# Reading a nanobody's interface with HicA, edit by edit

The starting design is a nanobody modelled against HicA, a protein from the Terrabacteria group. It sits across helices, strands and loops of the target, using its framework as well as its three binding loops, CDR1 to CDR3.

Target sequence: MQAIPLKAAKSGNFQMANGLNSKQRRTLKAIYANPVRSDIVWTDVESLFVALGATVSQGRGSRVRVLLNGVKAVFHEPHPEKEVCKDAVKSVREFLENAGVAPMSE

Starting nanobody: QVQLVESGGGLVQAGGSLRLSCAASGFDFGFLNGAWFRRAPGKEREFVAAIIWGIGRPFYTDSVKGRFTISRDHAKNTVSLQMNSLRPEDTAVYYCATSEYGIGYAYWGQGTRVTVSA

Computed backbone of the complex, before any changes:
């Protein structure tokens, strides 16, 4: 197998690795929803990352480092809240876009 | 050559238990993420459980929380899934997978069949 760049040549190839469950698919759609939602639960975002096969590690304090398809990001786990703030949702969306992951279009 | 081989599947009555095991061979490194996915008849493969190697934190799909336990054994280079209180809707071919740095799930097993009769 030829060494293929971490991002596929077409974004559809990333979406063909479909192993997400229904809740993870809903979470992915919610991350991309407009207007930006404020009710997305962080543990659901983590579950999505893990299902996509992202490398996830804990940093000091609330830091969570995530690596997927050659794209790195650091997020702060919300506490004591469970929901991700709107600015963090935008950051998660940007990370997923850069990693070539998007909800399937209808 | 890296190979993942699942075992432990079979036929069991509802309420019963099975323990699936996934052995890696041909590679000296442990898992970064160990995961189980399943494909029920007529459905697409879907996430069941995963464990993050660095912190040992497990993740489960909602329908199996409290019934399934994922674990890893570094010395044996295996990932296991203890399945208790099995239900007919758990019937599927179960696949193990492991992640690789920056690529997502790069290696997949051939699957082991689990059938849960009412």
């Amino acid at each position: 197998m030829q060494a293929i760049p971490l991002k596929a040549a077409k974004s559809g190839n990333f979406q063909m690795a479909n192993g997400l469950n229904s809740k993870q698919r809903r979470t992915l759609k919610a991350i991309y929803a407009n207007p930006v939602r404020s009710d997305i639960v962080w543990t659901d975002v983590e579950s999505l990352f893990v299902a996509l096969g992202a490398t996830v590690s804990q940093g000091r304090g609330s830091r969570v480092r995530v690596l997927l398809n050659g794209v790195k990001a650091v997020f702060h786990e919300p506490h004591p809240e469970k929901e991700v703030c709107k600015d963090a949702v935008k950051s998660v969306r940007e990370f997923l876009e850069n990693a070539g992951v998007a909800p399937m279009s209808e | 050559q890296v190979q993942l081989v699942e075992s432990g599947g079979g036929l069991v009555q509802a309420g019963g238990s099975l323990r699936l095991s996934c052995a890696a061979s041909g590679f000296d490194f442990g898992f970064l993420n160990g995961a189980w996915f399943r494909r029920a008849p007529g459905k697409e493969r879907e996430f069941v459980a995963a464990i993050i190697w660095g912190i040992g934190r497990p993740f489960y799909t909602d329908s199996v929380k409290g019934r399934f336990t994922i674990s890893r054994d570094h010395a044996k280079n295996t990932v296991s899934l203890q399945m208790n209180s099995l239900r007919p809707e758990d019937t599927a071919v179960y696949y193990c997978a492991t992640s690789e740095y920056g690529i997502g799930y790069a290696y997949w097993g051939q699957g082991t069949r689990v059938t849960v009769s009412a």

All structures and binding effects described here are computed predictions, not laboratory measurements. Numbering runs sequentially along each chain, without an antibody scheme, and residues are the nanobody's unless assigned to the target.

In the framework, Phe37 and Phe47 meet target Gly19, Thr61 hydrogen-bonds to target Asn21, and Asp62 pairs with target Lys23. CDR2 lies against target Glu46, Ser47, Val50 and Val56. Asn33 in CDR1 bonds to target Ala54, while CDR3 reaches target Val50 to Gly53 and the region around target Asn69.

## Round 1: Gly34 to Leu, Pro58 to Thr

Neither Gly34 in CDR1 nor Pro58 in CDR2 touches the target consistently. What happens when they become Leu and Thr?

Result: The variant scores above the start, and both edits are kept. Neither new residue makes a lasting contact, but the pose shifts. Ser99 gains a hydrogen bond to the target Gly53 backbone, while Ile52, Tyr101 and Gly102 loosen from target Val50, Leu67 and Gly70, respectively. Glycine and proline both influence backbone shape, so either edit may help reseat the loops.

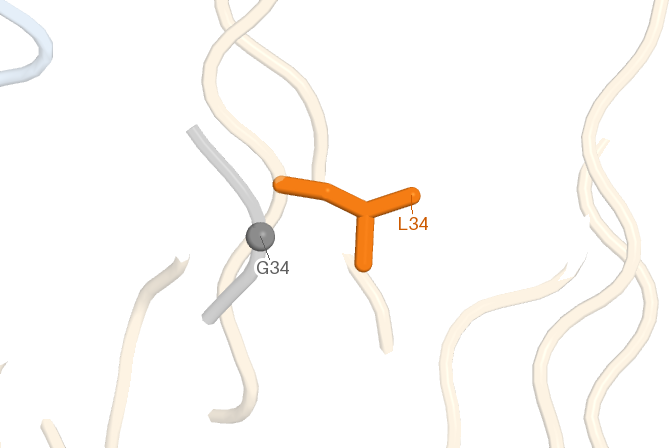
Gly34 to Leu, with the old residue gray and the new one orange; target residues, blue in close-ups, are too distant to appear. Here and below, any dashes link polar atoms that lie close in one sampled model; the discussion ignores those that don't recur across predictions.

## Round 2: Gly102 to Phe

Gly102 in CDR3 hydrogen-bonds through its backbone to target Thr55 and Asn69. How does Phe fare here?

Result: Predicted binding is far weaker, and Gly102 stays. The variant cannot be placed reliably on HicA. Such a close backbone approach probably leaves little room for a side chain, or needs a conformation that favors glycine.

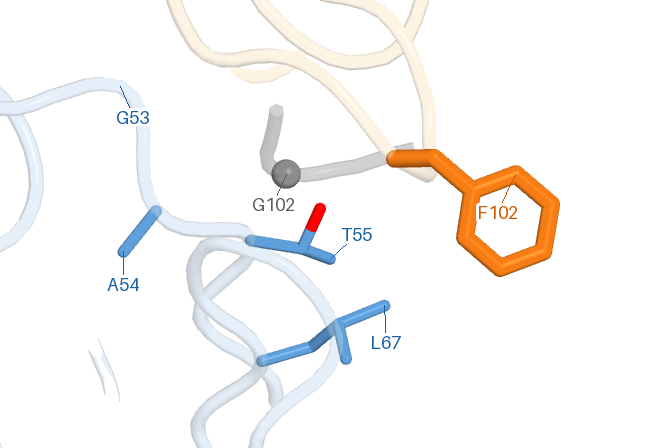
Gly102 to Phe, overlaid on the earlier pose beside target Gly53, Ala54, Thr55 and Leu67.

## Round 3: Phe31 to Asp

Phe31 in CDR1 has no regular partner on the target. What does Asp do in its place?

Result: Predicted affinity is higher, and the edit carries forward. Asp31 rests against target Thr55. A short polar side chain may suit this polar strand residue better than a large hydrophobic ring.

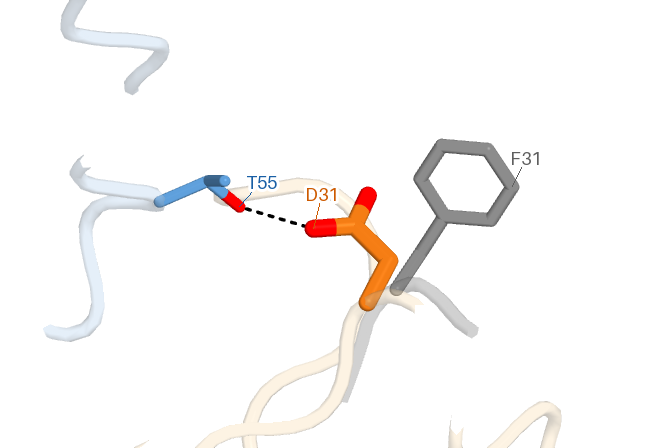
Phe31 to Asp, with target Thr55.

## Round 4: Phe59 to Leu, Gly104 to Asn

Phe59 in CDR2 covers target Glu46, Ser47 and Val50, while Gly104 in CDR3 grazes target Met16, Leu52, Gly53 and Leu68. What if they become Leu and Asn?

Result: The pair scores far below the best design so far and is dropped. No dependable pose emerges. Leu may cover the helix less fully than a ring, or Asn may crowd CDR3.

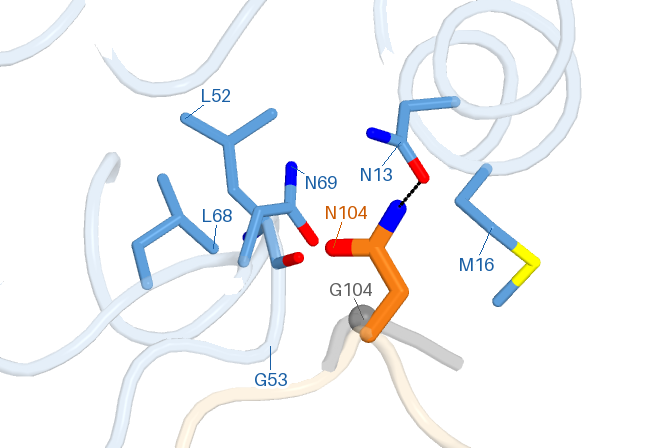
Gly104 to Asn, among target Met16, Leu52, Gly53 and Leu68.

## Round 5: Ile52 to Phe, Tyr101 to Trp

Ile52 in CDR2 leans on target Val56, and Tyr101 in CDR3 brushes target Thr55 and Leu67. How do the larger Phe and Trp compare?

Result: Predicted affinity is much lower, so neither is kept. The placement is too uncertain to read contacts from, though extra bulk at either site could hold the surfaces apart.

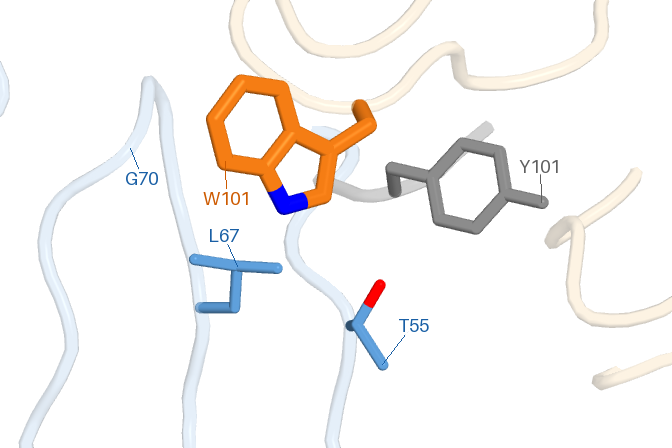
Tyr101 to Trp on the earlier pose, near target Thr55, Leu67 and Gly70.

## Round 6: Ser99 to Ala

Ser99 in CDR3 sits against target Gly53 and hydrogen-bonds to its backbone. What follows from changing it to Ala?

Result: The variant scores far below the best design so far, and Ser99 remains. Ala still touches target Gly53, and Ile52 regains target Val50, but the hydrogen bond is gone. Since the edit removes only a hydroxyl, that bond is probably an important anchor.

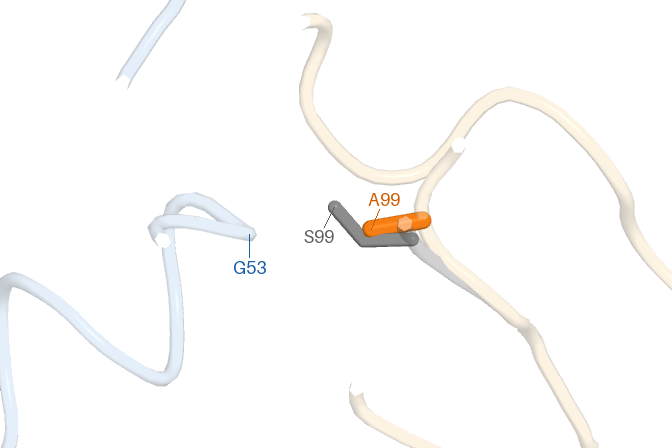
Ser99 to Ala, beside target Gly53.

## Round 7: Asp31 to Tyr, Gly102 to Leu

Asp31 touches target Thr55, and the Gly102 backbone bonds to target Thr55 and Asn69. What do Tyr and Leu bring?

Result: Much weaker predicted binding rules out the pair, which has no well-defined pose. Losing Gly102 is a plausible cause, as in round 2, but Tyr31 may contribute.

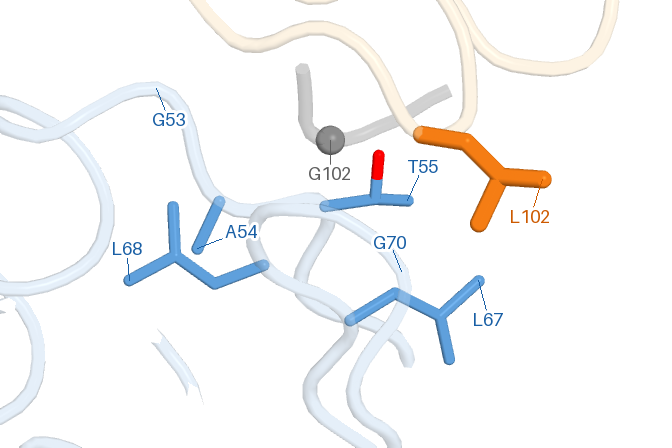
Gly102 to Leu, with target Gly53, Ala54, Thr55 and Leu67.

## Round 8: Gly102 to Leu, Tyr105 to Val

Gly102 bonds to target Thr55 and Asn69. Tyr105, also in CDR3, bonds to the target Val50 backbone and lies over target Ala51, Leu52 and Gly53. How do Leu and Val perform?

Result: Predicted affinity is far lower, and both edits are discarded. The model settles on no clear arrangement. Val lacks tyrosine's reach and hydroxyl, which may compound the loss of glycine.

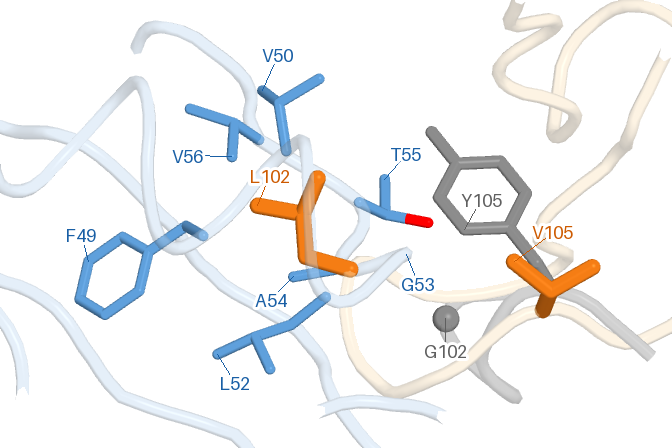
Gly102 to Leu and Tyr105 to Val on the earlier pose, along target Val50, Leu52, Gly53 and Thr55.

## Round 9: Asn33 to Phe, Tyr105 to Ser

Asn33 and Tyr105 hydrogen-bond to the target backbone at Ala54 and Val50, respectively. What if Phe and Ser replace them?

Result: This variant scores far below the best design so far and is set aside. Its position on HicA is uncertain. Phe cannot supply asparagine's side-chain bond, and Ser is probably too short to supply tyrosine's.

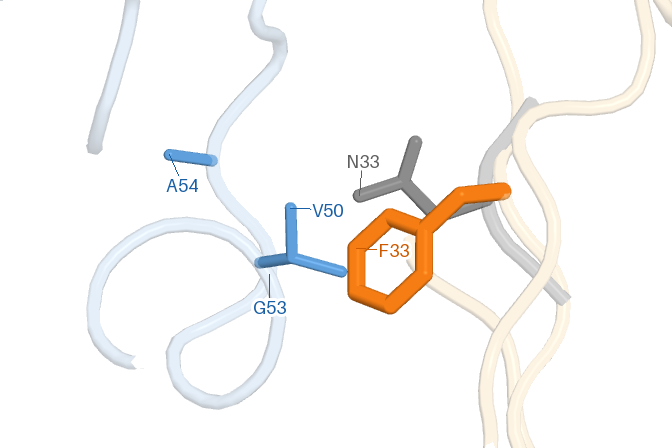
Asn33 to Phe on the earlier pose, facing target Val50, Gly53 and Ala54.

## Round 10: Asp31 to Thr, Tyr105 to Ser

Asp31 meets target Thr55, while Tyr105 spans target Val50 to Gly53. Where do Thr and Ser leave the design?

Result: Binding is predicted to be far weaker, with no trustworthy pose, and neither edit stays. Ser would leave the helix end largely uncovered, although an effect of Thr31 cannot be excluded.

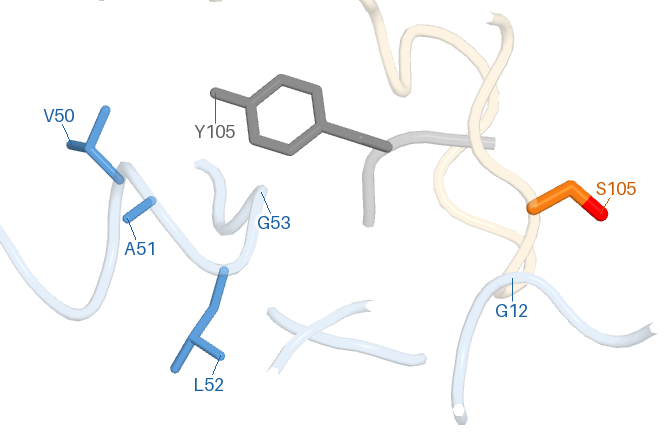
Tyr105 to Ser, overlaid on the earlier pose by target Val50 to Gly53.

## Round 11: Asn33 to Ser, Gly102 to Leu

Asn33 bonds to target Ala54, and Gly102 to target Thr55 and Asn69. What comes of Ser and Leu at these positions?

Result: The pair is rejected for much lower predicted affinity. Its contacts cannot be assigned, but both edits could disturb the hydrogen bonding around target Ala54 and Thr55.

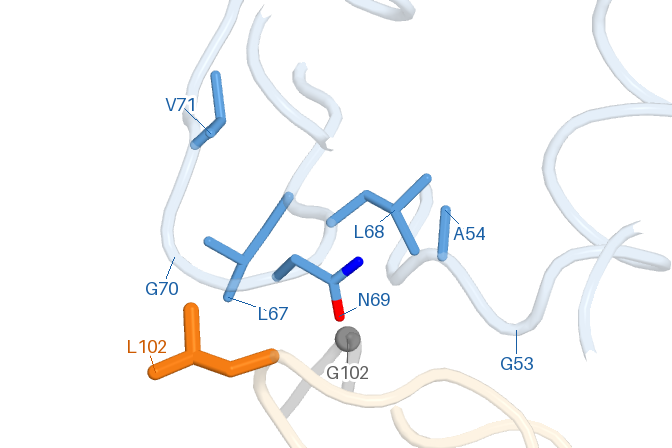
Gly102 to Leu on the earlier pose, near target Ala54 and Leu67 to Val71.

## Round 12: Gly102 to Val, Tyr105 to Ser

Gly102 links CDR3 to target Thr55 and Asn69, and Tyr105 links it to target Val50 through Gly53. How does the loop respond to Val and Ser?

Result: The variant scores far below the best design so far, which stands. No convincing complex is predicted. Branched Val restricts the backbone and Ser removes a ring, so either could unseat CDR3.

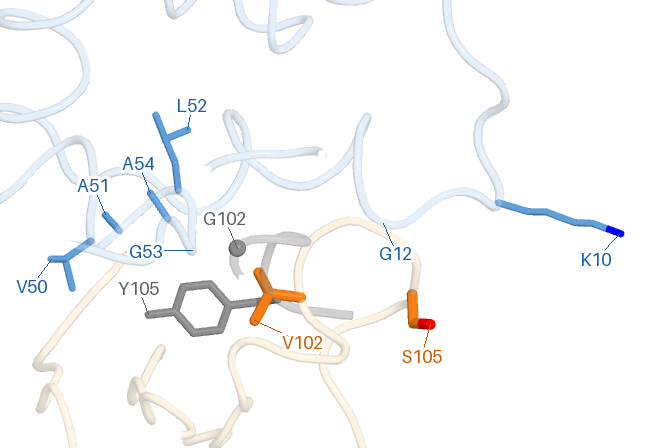
Gly102 to Val and Tyr105 to Ser on the earlier pose, with target Val50 to Ala54.

## Round 13: Tyr101 to Phe, Gly104 to Pro

Tyr101 lightly touches target Thr55 and Leu67, and Gly104 skims target Met16, Leu52, Gly53 and Leu68. What changes with Phe and Pro?

Result: Predicted binding is weaker, and the edits are left behind. In a shifted pose, Phe101 presses on target Leu67, and Pro104 on target Gly53, Leu68 and Asn69. Ile52 and Arg57 add packing against target Val50 and Glu46. However, Gly102 loses its bonds to target Thr55 and Asn69, and Ser99 no longer nestles against target Gly53. The added packing apparently fails to repay those losses.

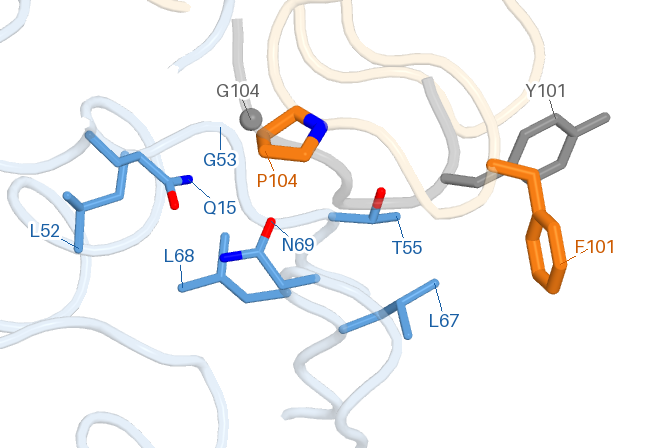
Tyr101 to Phe and Gly104 to Pro, with target Gly53, Thr55 and Leu67 to Asn69.

## Round 14: Asp28 to Thr, Ile55 to Ser

Asp28 in CDR1 and Ile55 in CDR2 make no persistent contact with HicA. What is the effect of Thr and Ser?

Result: The pair scores above the best design so far and is adopted. Neither new residue engages the target, so the contacts do not explain the gain.

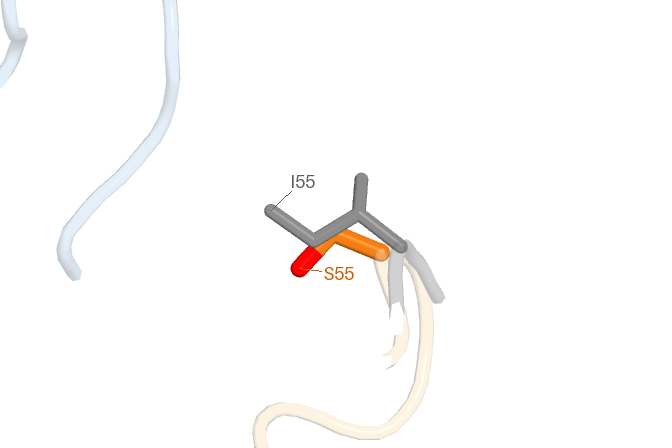
Ile55 to Ser, with no target residue near enough to draw.

## Round 15: Arg57 to Val, Phe59 to Leu

In CDR2, Arg57 forms a salt bridge with target Glu46, and Phe59 lies on target Glu46, Ser47 and Val50. How do Val and Leu serve?

Result: Predicted affinity is far lower, and Arg57 and Phe59 are retained. The pose is unresolved. Val cannot form the salt bridge, and Leu59 is again suspect, as in round 4, though neither round isolates it.

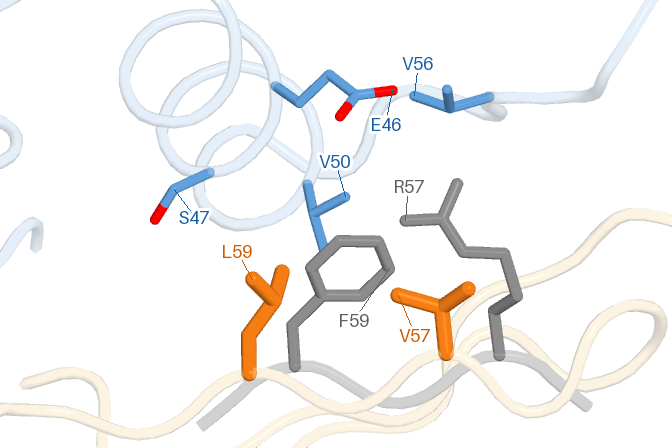
Arg57 to Val and Phe59 to Leu, opposite target Glu46, Ser47, Val50 and Val56.

## Round 16: Asp31 to Ser, Tyr105 to Ser

Asp31 rests on target Thr55, and Tyr105 on the helix end around target Ala51. What if both become Ser?

Result: Modelled binding is much weaker, and both edits are dropped. The nanobody finds no definite seat. Ser105 has now fared alike with different partner edits, which points toward the missing tyrosine without proving it responsible.

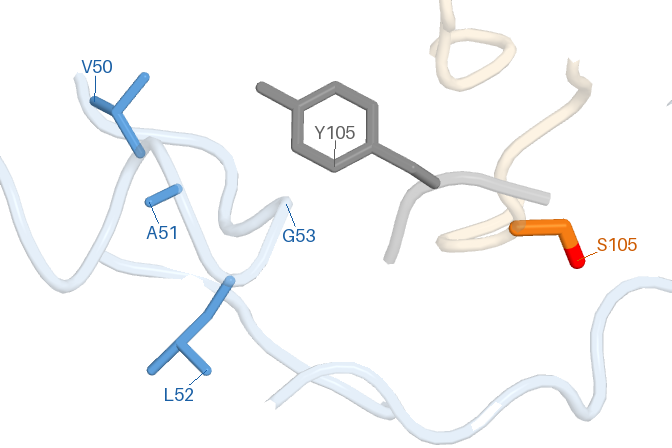
Tyr105 to Ser on the earlier pose, beside target Val50, Ala51, Leu52 and Gly53.

## Round 17: Ser99 to Leu, Gly102 to Val

Ser99 bonds to target Gly53, and Gly102 to target Thr55 and Asn69. How does a variant with Leu and Val rank?

Result: It scores far below the best design so far and goes no further. No reliable pose is available, but it gives up both the hydroxyl and the glycine whose separate losses are costly in rounds 6 and 2.

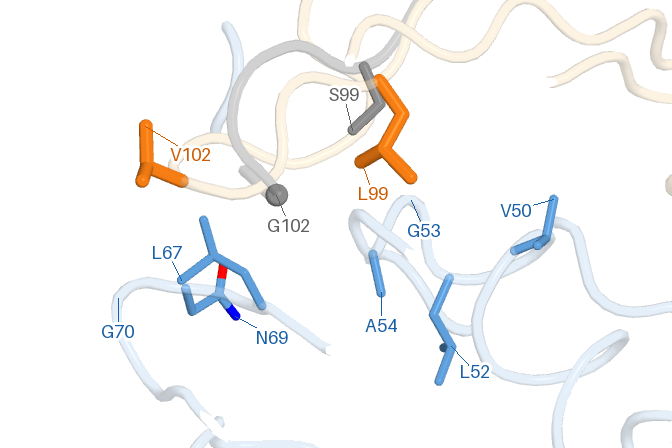
Ser99 to Leu and Gly102 to Val on the earlier pose, near target Gly53, Ala54 and Asn69.

## Round 18: Leu32 to Gly, Tyr107 to Val

Leu32 in CDR1 and Tyr107 in CDR3 lack stable target contacts. What happens with Gly and Val?

Result: Predicted binding is stronger, and both edits are kept. Neither new residue holds the target, while the pose shifts and Gly104 loses a backbone hydrogen bond with target Gly53. The contacts leave the improvement unexplained; smaller residues may let the loops settle differently.

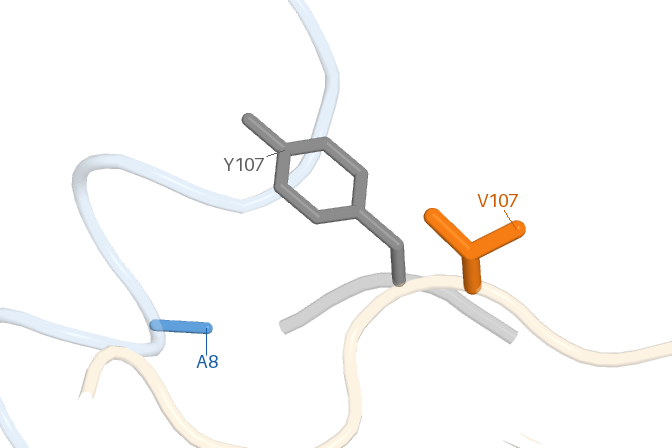
Tyr107 to Val, with target Ala8.

## Round 19: Ile52 to Phe, Ile103 to Trp

Ile52 contacts target Val56, while Ile103 in CDR3 just reaches target Gly53 and Asn69. What do Phe and Trp do here?

Result: Predicted affinity is much lower, and both isoleucines stay. The binding geometry is unclear. Phe52, shared with round 5, may crowd target Val56, but the bulk of Trp103 could also be responsible.

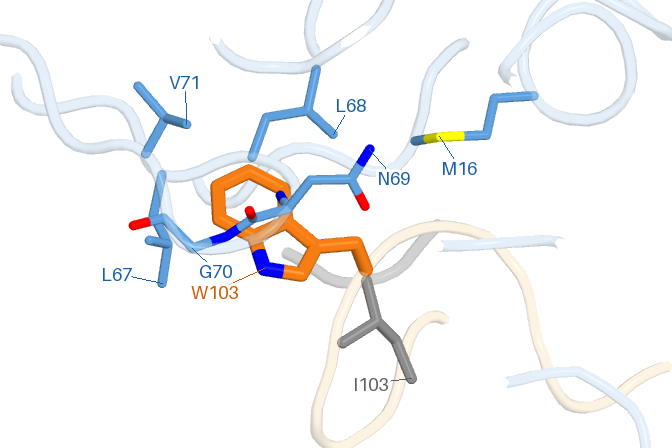
Ile103 to Trp on the earlier pose, by target Met16 and Leu67 to Val71.

## Which design ranks highest?

The round 18 design is the overall best, scoring far above the start with a confidently predicted interface. It carries Asp28 to Thr, Phe31 to Asp, Leu32 to Gly, Gly34 to Leu, Ile55 to Ser, Pro58 to Thr and Tyr107 to Val.

Final nanobody: QVQLVESGGGLVQAGGSLRLSCAASGFTFGDGNLAWFRRAPGKEREFVAAIIWGSGRTFYTDSVKGRFTISRDHAKNTVSLQMNSLRPEDTAVYYCATSEYGIGYAVWGQGTRVTVSA

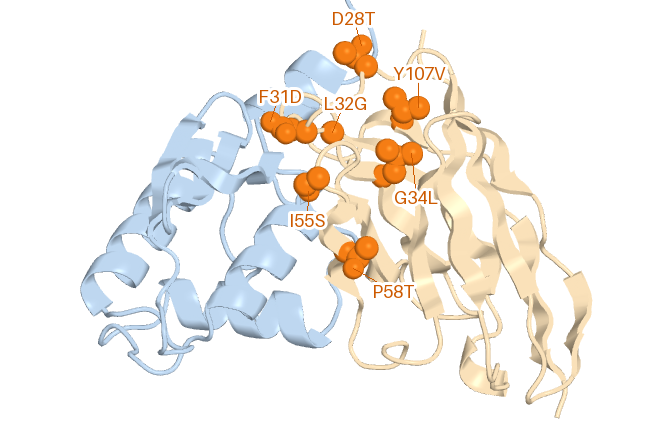
The final complex, with HicA pale blue, the nanobody pale orange and side chains that differ from the start as orange spheres.

## What does HicA want from a binder?

The predictions favor a close, hydrogen-bonded fit along target Val50 to Thr55. Single edits give the clearest evidence: position 99 wants serine's small hydroxyl for the target Gly53 backbone, position 102 wants glycine for backbone bonds to target Thr55 and Asn69, and position 31 prefers Asp to Phe. Paired edits suggest keeping the amide of Asn33 and the ring and hydroxyl of Tyr105.

In CDR2, also on paired evidence, they favor positively charged Arg57 opposite target Glu46, aromatic Phe59 across the helix, and medium-sized, hydrophobic Ile52 at target Val56. The framework contacts of aromatic Phe37 and Phe47, polar Thr61 and acidic Asp62 persist, though no edit tests them.

The predictions discourage adding bulk at position 52 or within positions 101 to 104, and trading hydrogen bonds for extra packing. The favored variants leave these central residues intact and edit positions that have no firm target contact beforehand.